# Reading a nanobody interface on an archaeal restriction endonuclease

The binder covers a patch where a helix end, two neighbouring loops and a strand surface meet. The patch mixes acidic, basic and greasy ground, so different parts of it ask for different side chains. The target is a restriction endonuclease from Archaeoglobi archaeon, and the sequence shown may be one domain of it.

Target: MWQKFERFIEEIFSHHGYETIVHHVFFYRARRYEVDVLAVRDERVFAVDCKFYQNHWYRRSKIRGEAKRHSRRCEALSEKLGKRVIPLLVTLIEEDILMEEGCIIISHEKLNDFLLNAEIYLEELGVIF

The binder is a nanobody, numbered here sequentially along its chain.

Starting binder: EVQLVESGGGLVQPGGSLRLSCAASGFRVSAYVMSWVRQAPGKGLEWVSYINAYRGTTNYADSVKGRFTISRDNSKNTLYLQMNSLRAEDTASYYCARQSILTLEFDVWGQGTLVTVSS

Backbone model:
């Protein structure tokens, strides 16, 4: 079920013109990492962590923890690729947290609008200038 | 159209200095890992240096470390290689190259500029 969610998120990126890799595995300094979706368009790189949480209680602390881990994972990927990777955590259910330690948090329902207006949102979040 | 054009090569004496330029068009040099690669006469390609698009991290081949400095000027969209303490073995055609984000292979090359180090 969560693998279908990852494919659905990948398809949204593809429809917006991104080249994508699902389940991108990489090694950096002898440690294995995996990102759910790696999406590249022009000079912009997103690495996406997809969270299919169905339980609604205390979900916020788990989302914050996952976003922090994803930011660290994307730092490793940025070092590996030599290019800034924008960490994105996509949730099934909308959260009221927009960012945690540089990782953008967005619901799958808002992802299409986010990508249509990515430059504006990234500037507002201080990710690009 | 994506393009790289090197310049600044020439004849220089051992111990001398030279600065190579690589002008880019069709993309931003700040957005890609950029490298200098050289080819001595009758030899294969030898990677020289890179500067990345993340923190501006640089790295050098052991053969040039401490003598060569890679840099870029984002306002001029130009990559540079400052070469000091030149030796005869630095004689080569020097190429700038862009690294693909996904494949990590060089996907754009310049035509090269010749550096000759001779007495």
């Amino acid at each position: 079920m969560w693998q279908k969610f990852e494919r659905f998120i990948e398809e949204i990126f593809s429809h917006h013109g991104y080249e994508t890799i699902v389940h991108h595995v990489f090694f950096y300094r002898a440690r294995r990492y995996e990102v759910d979706v790696l999406a590249v368009r022009d000079e912009r790189v997103f690495a996406v962590d997809c969270k299919f949480y169905q339980n609604h209680w205390y979900r916020r602390s788990k989302i914050r923890g996952e976003a922090k881990r994803h930011s660290r994972r994307c730092e490793a990927l940025s070092e590996k690729l030599g290019k800034r990777v924008i960490p994105l955590l996509v949730t099934l259910i909308e959260e009221d947290i927009l960012m945690e330690e540089g990782c953008i948090i967005i619901s799958h329902e808002k992802l299409n609008d986010f990508l249509l207006n990515a430059e504006i949102y990234l500037e507002e979040l201080g990710v690009i200038f | 159209e994506v393009q790289l054009v090197e310049s600044g090569g020439g004849l220089v004496q051992p111990g001398g200095s030279l600065r190579l330029s690589c002008a880019a068009s069709g993309f931003r040099v700040s957005a890609y890992v950029m490298s200098w690669v050289r080819q001595a006469p009758g030899k294969g390609l030898e990677w020289v240096s890179y500067i990345n698009a993340y923190r501006g991290t640089t790295n050098y081949a052991d053969s040039v470390k401490g003598r060569f400095t890679i840099s870029r000027d984002n306002s001029k969209n130009t990559l540079y290689l400052q070469m000091n303490s030149l030796r005869a073995e630095d004689t080569a055609s020097y190429y700038c190259a862009r690294q693909s984000i996904l494949t990590l292979e060089f996907d754009v090359w310049g035509q090269g500029t010749l550096v000759t180090v001779s007495s």

On the target, the helix offers Glu75, Ser78, Glu79 and Leu81, the loop after it Gly82, Lys83 and Arg84, another loop Asp42 and Glu43, and the strands Glu19, Ile21, Val40 and Val45. The binder's CDR1 lies over Glu43, its CDR2 over the helix end and following loop, and its CDR3 over the strands. Every structure here, and every gain, loss or tie, is a computed estimate, not a laboratory measurement.

Each mutant carries one swap and is compared with the running best, which is at first the starting binder.

## Tyr54 to Ser

Quick question: does swapping CDR2's Tyr54 to Ser make the binder bind the target better?

No, it is predicted to bind far worse, and the running best keeps Tyr54. There, Tyr54 lies against target residues Ser78, Glu79, Gly82, Lys83 and Arg84, and its backbone hydrogen-bonds with the backbone of Gly82. With Ser54, the model finds no reliable placement for the binder. A likely reason is size: serine is too small to cover so much surface.

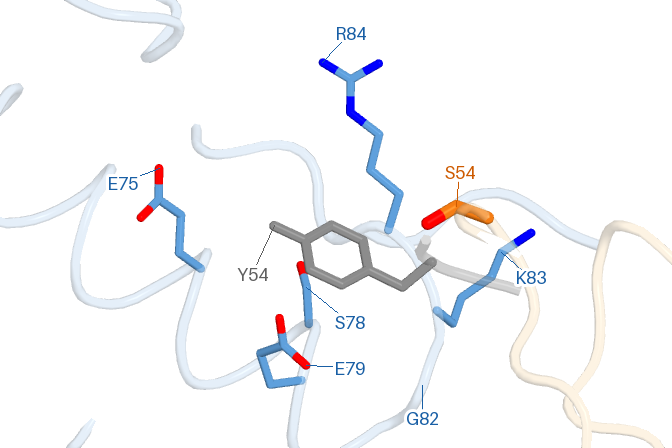
Tyr54 to Ser, laid onto the earlier pose, with the old side chain gray, the new one orange and target residues Glu75, Ser78, Glu79, Gly82, Lys83 and Arg84 blue. Dashes in these pictures mark polar contacts in a single prediction; the discussion ignores those that don't recur across predictions.

## Asn52 to Tyr

Is complex formation with the target favoured or disfavoured by swapping Asn52, also in CDR2, to Tyr?

Disfavoured, and strongly, according to the prediction; Asn52 stays. In the running best it rests on the target's Gly82. The Tyr52 mutant has no dependable predicted pose, so there are no new contacts to read. Tyrosine is much bulkier than asparagine, and perhaps there is no room for it beside Gly82.

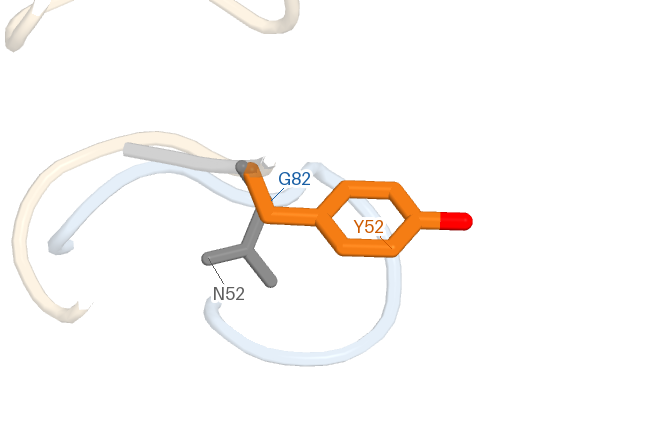
Asn52 to Tyr, laid onto the earlier pose, with target residue Gly82.

## Tyr32 to Trp

What does swapping CDR1's Tyr32 to Trp do to the binder's affinity for the target?

It raises it, by prediction, and Trp32 is carried forward in a new running best. Tyr32 touches only Glu43 on the target; Trp32 touches both Asp42 and Glu43. The larger aromatic surface probably helps by covering more of this acidic loop.

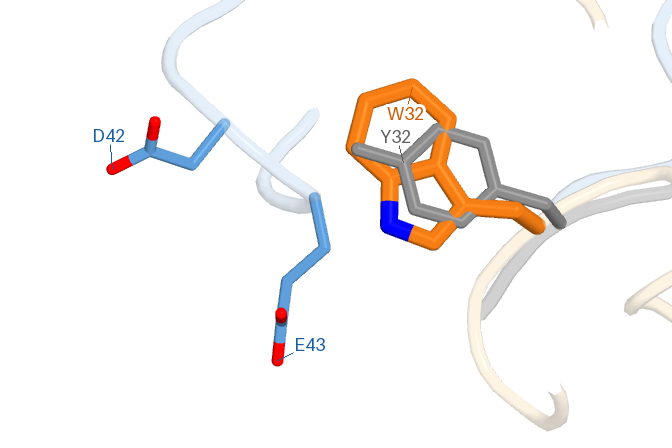
Tyr32 to Trp, with target residues Asp42 and Glu43.

## Ala53 to Glu

With respect to the target, would you kindly let me know whether the Ala53 to Glu mutant, changed in CDR2, is predicted to improve on the running best?

No, it is predicted to be a large step backward, so Ala53 remains. Ala53 sits against the target's Lys83 and shares a backbone-to-backbone hydrogen bond with Gly82. Glu53 might be expected to suit basic Lys83, yet the model cannot settle on a pose. Charge alone doesn't explain the result; the greater size of glutamate may be what hurts.

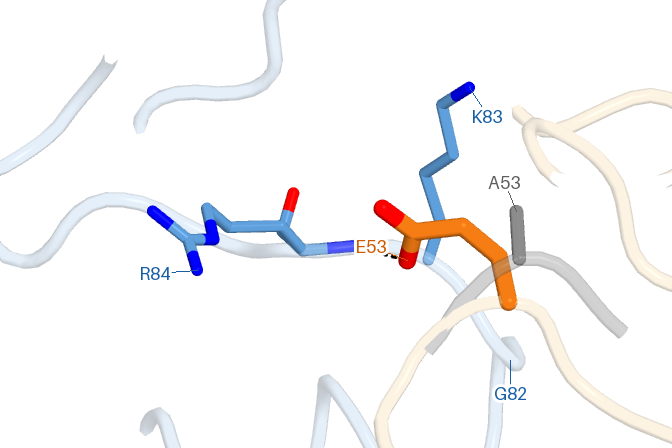
Ala53 to Glu, with target residues Gly82, Lys83 and Arg84.

## Arg55 to Asn

Does the binder bind the target better with CDR2's Arg55 swapped to Asn?

No, it is predicted to bind worse, though the loss is not among the largest kind, and Arg55 is kept. Arg55 forms a salt bridge with Glu79 on the target's helix. Asn55 keeps no steady contact with the target. Asparagine is uncharged and shorter, so losing the charge pairing is the likely cause.

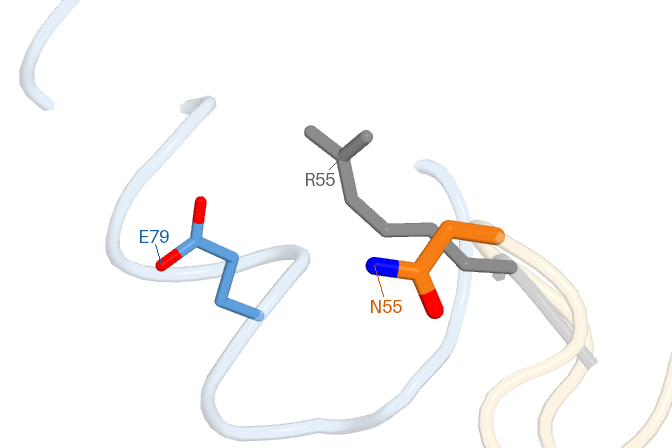
Arg55 to Asn, with target residue Glu79.

## Tyr54 to Gly

Back at position 54, is complex formation favoured or disfavoured by swapping Tyr54 to Gly?

Disfavoured, again by a wide predicted margin; Tyr54 stays in the running best. Its contacts run from Ser78 and Glu79 across Gly82 to Lys83 and Arg84 of the target. Glycine has no side chain to replace them, and the mutant gets no trustworthy pose. As with serine, the missing bulk is a reasonable inference.

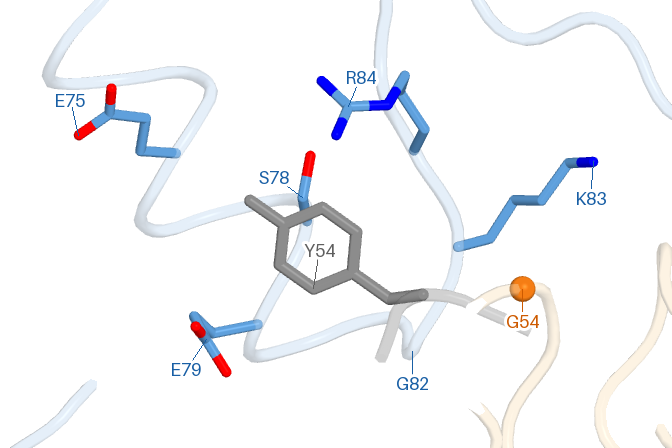
Tyr54 to Gly, laid onto the earlier pose, with target residues Glu75, Ser78, Glu79, Gly82, Lys83 and Arg84.

## Ala31 to Trp

What happens to the binder's affinity for the target when Ala31, beside Trp32 in CDR1, is swapped to Trp?

It goes up, the model predicts, and Trp31 joins Trp32 in the running best. Ala31 touches the target's Glu43, and its backbone hydrogen-bonds to Lys83. Trp31 keeps that bond and reaches Asp42 as well as Glu43. Elsewhere, the binder's Leu104 gains contact with target Leu81, while Ile101 loses Val45. The added aromatic surface over the loop probably accounts for much of the gain.

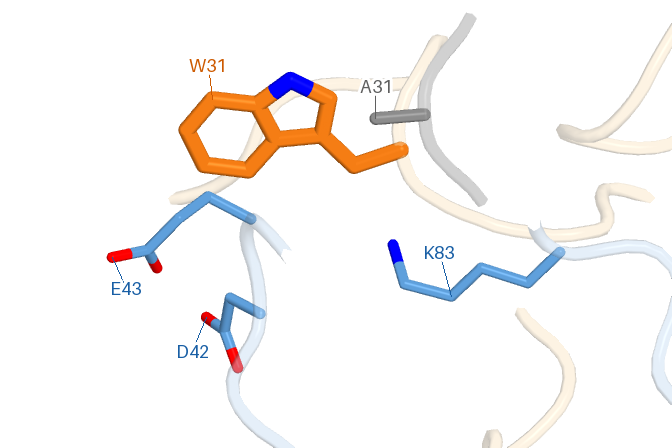
Ala31 to Trp, with target residues Asp42, Glu43 and Lys83.

## Asn52 to Gly

Would you kindly let me know whether the Asn52 to Gly mutant is predicted to be an improvement on the running best?

No, it is predicted to be far worse, and Asn52 stays. Asn52 contacts Gly82 of the target, and glycine removes the side chain altogether. The mutant has no pose worth trusting. Since much larger tyrosine also fails here, the position seems to want a side chain of intermediate size, though one small contact hardly explains so large a loss.

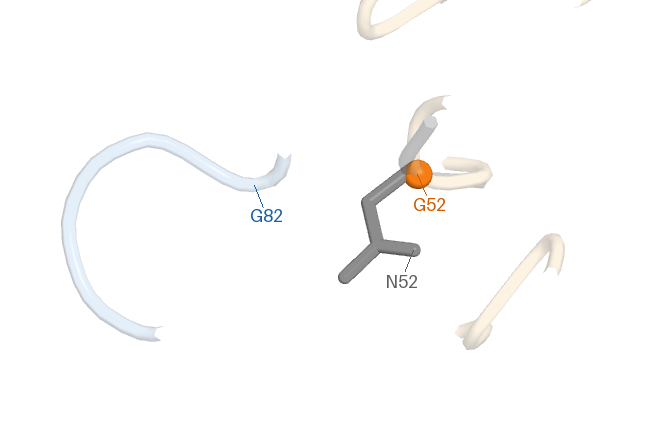
Asn52 to Gly, laid onto the earlier pose, with target residue Gly82.

## Tyr54 to Phe

Does swapping Tyr54 to Phe, which keeps the ring but drops the hydroxyl, make the binder bind better?

No, binding is predicted to be far worse, and Tyr54 holds its place. The tyrosine spans the helix end and loop of the target, from Ser78 to Arg84, but the Phe54 mutant has no settled pose. The hydroxyl's polarity may matter on this mostly polar ground. Still, the listed contacts show no hydrogen bond from it, so they don't explain the size of the drop.

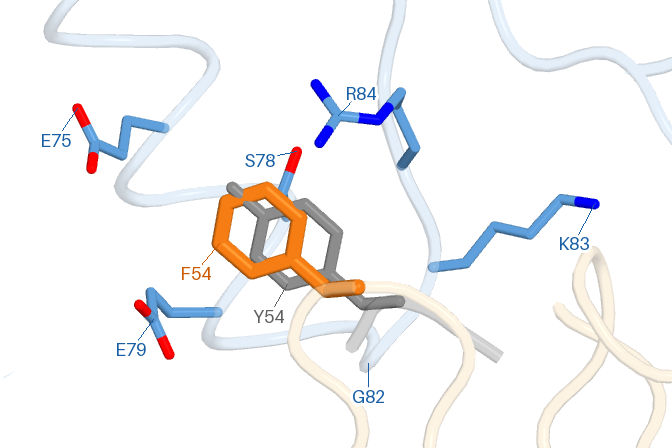
Tyr54 to Phe, with target residues Glu75, Ser78, Glu79, Gly82, Lys83 and Arg84.

## Leu104 to Phe

Is complex formation with the target favoured or disfavoured by swapping CDR3's Leu104 to Phe?

Strongly disfavoured, by prediction, so Leu104 is retained. Leu104 sits against the target's Leu81, whereas Phe104 makes only marginal contact with it. Around it, Trp32 gains Glu43, but Trp31 loses Asp42 and Leu102 loses Ile21. The larger, rigid ring may fit poorly here and disturb its neighbours.

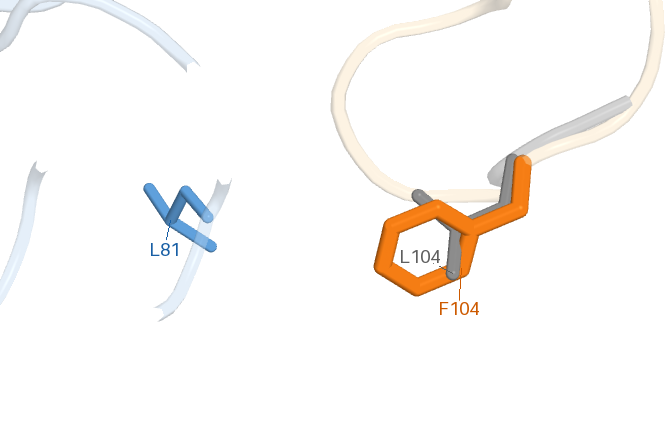
Leu104 to Phe, with the old binder laid onto the new pose and target residue Leu81.

## Ala53 to Val

What does swapping Ala53 to Val do to the binder's affinity for the target?

It lowers it greatly, the model predicts, and Ala53 stays. Alanine's contact with Lys83 and its backbone pairing with Gly82 have no dependable counterpart in the mutant. Valine is uncharged and only modestly larger, yet it fails as glutamate does. Both results fit a tight spot that tolerates little beyond alanine.

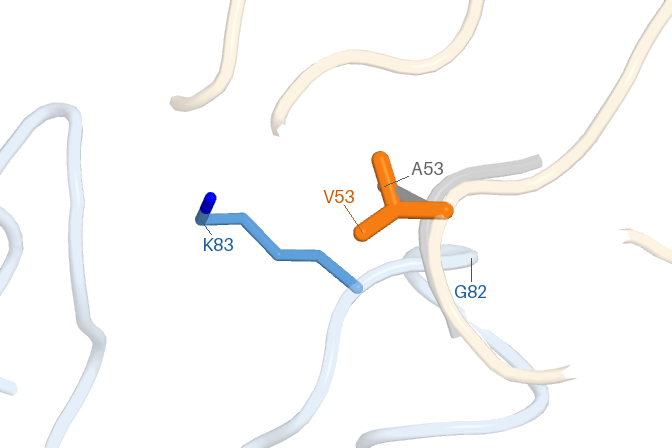
Ala53 to Val, laid onto the earlier pose, with target residues Gly82 and Lys83.

## Trp31 to Tyr

Is the Trp31 to Tyr mutant, which keeps an aromatic residue in CDR1, predicted to be an improvement on the running best?

No, it is predicted to be a step backward, and Trp31 is kept. Tyr31 holds the backbone hydrogen bond to Lys83 and the contact with Glu43, and it gains Phe129 of the target, but it loses Asp42. Nearby, Trp32 gains Glu43 while Leu104 loses Leu81. Tyrosine's smaller ring system may simply cover the acidic loop less well.

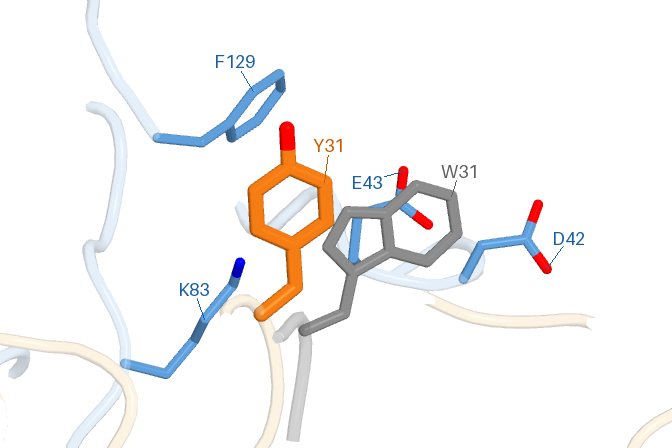
Trp31 to Tyr, with target residues Asp42, Glu43, Lys83 and Phe129.

## Leu102 to Phe

Does swapping CDR3's Leu102 to Phe make the binder bind the target better?

No, it is predicted to bind far worse, and Leu102 remains. Leucine lies against Ile21 and Val40 on the target's strands, a greasy match. Phenylalanine is greasy too, but its mutant finds no stable predicted pose. Shape and size, rather than polarity, are the likelier problem.

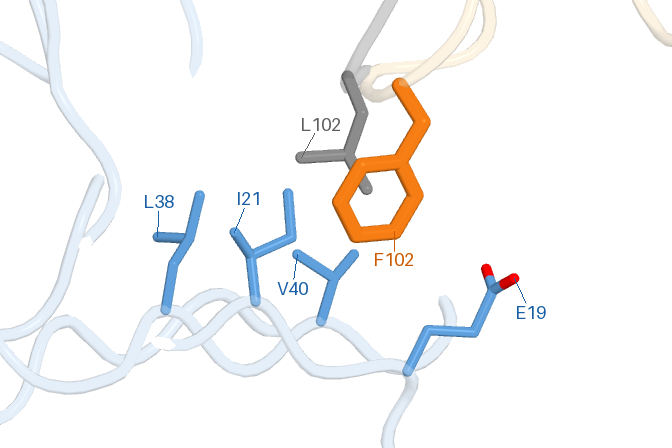
Leu102 to Phe, with target residues Glu19, Ile21, Leu38 and Val40.

## Leu102 to Ala

Is complex formation favoured or disfavoured by swapping Leu102 to the smaller Ala?

Disfavoured, once more by a large predicted margin; Leu102 stays. Alanine is also nonpolar, but it offers much less surface to Ile21 and Val40, and no reliable pose results. With phenylalanine failing as well, leucine's size appears to suit these strands.

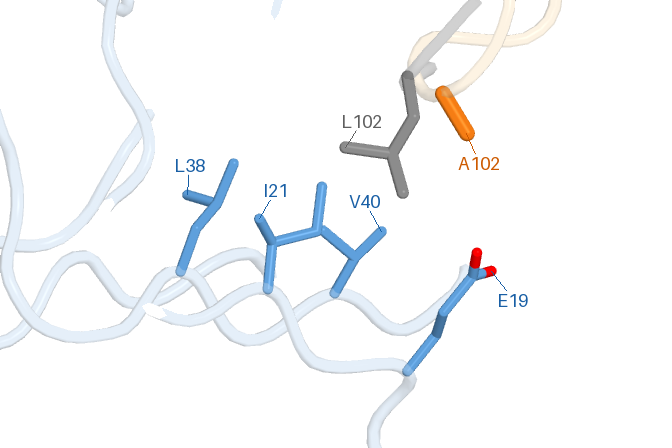
Leu102 to Ala, laid onto the earlier pose, with target residues Glu19, Ile21, Leu38 and Val40.

## Trp32 to Tyr

What does swapping Trp32 back to Tyr, now beside Trp31, do to the binder's affinity for the target?

It raises it, by prediction, and Tyr32 enters the running best. Trp32 only lies against Asp42 here; Tyr32 does so too and adds a hydrogen bond to it. Ala53 also gains a backbone-to-backbone hydrogen bond with Arg84, and Ile101 touches Asp42. With Trp31 already covering the loop, a polar hydroxyl may be worth more than a second large ring.

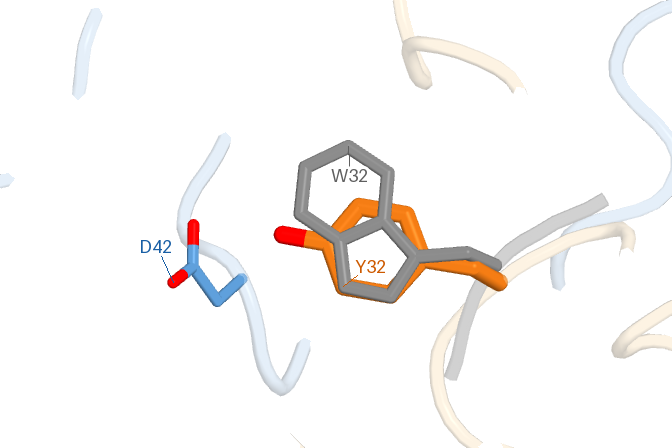
Trp32 to Tyr, with target residue Asp42.

## The overall best and what this target wants

This last mutant is the overall best. Because position 32 has returned to tyrosine, it differs from the starting binder only by Ala31 to Trp, and it is predicted to be far better.

Final binder: EVQLVESGGGLVQPGGSLRLSCAASGFRVSWYVMSWVRQAPGKGLEWVSYINAYRGTTNYADSVKGRFTISRDNSKNTLYLQMNSLRAEDTASYYCARQSILTLEFDVWGQGTLVTVSS

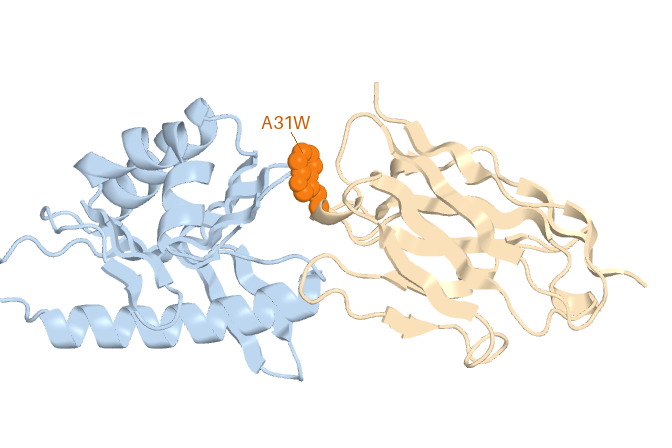
The whole final complex, target pale blue and binder pale orange, with the side chains that differ from the start as orange spheres.

The predictions favor a broad aromatic residue at binder position 31, over the target's Asp42 and Glu43: tryptophan beats both alanine and tyrosine. Position 32 depends on its neighbour. Tryptophan is preferred beside Ala31, but tyrosine, with its hydrogen bond to Asp42, is preferred beside Trp31.

In CDR2, the predictions favor keeping Tyr54 whole, since serine, glycine and phenylalanine all fail, and keeping Arg55 to pair with Glu79. They also favor asparagine at 52 over tyrosine or glycine, and small alanine at 53 over glutamate or valine, near Gly82 and Lys83.

In CDR3, they favor leucine at 102 against Ile21 and Val40, where both a larger and a smaller residue fail, and leucine rather than phenylalanine at 104, near Leu81. What to avoid, then, is added bulk at 53 or 104, lost surface at 54, and a lost charge at 55. Why some small changes cost so much remains open, as does whether any of these binders works in reality.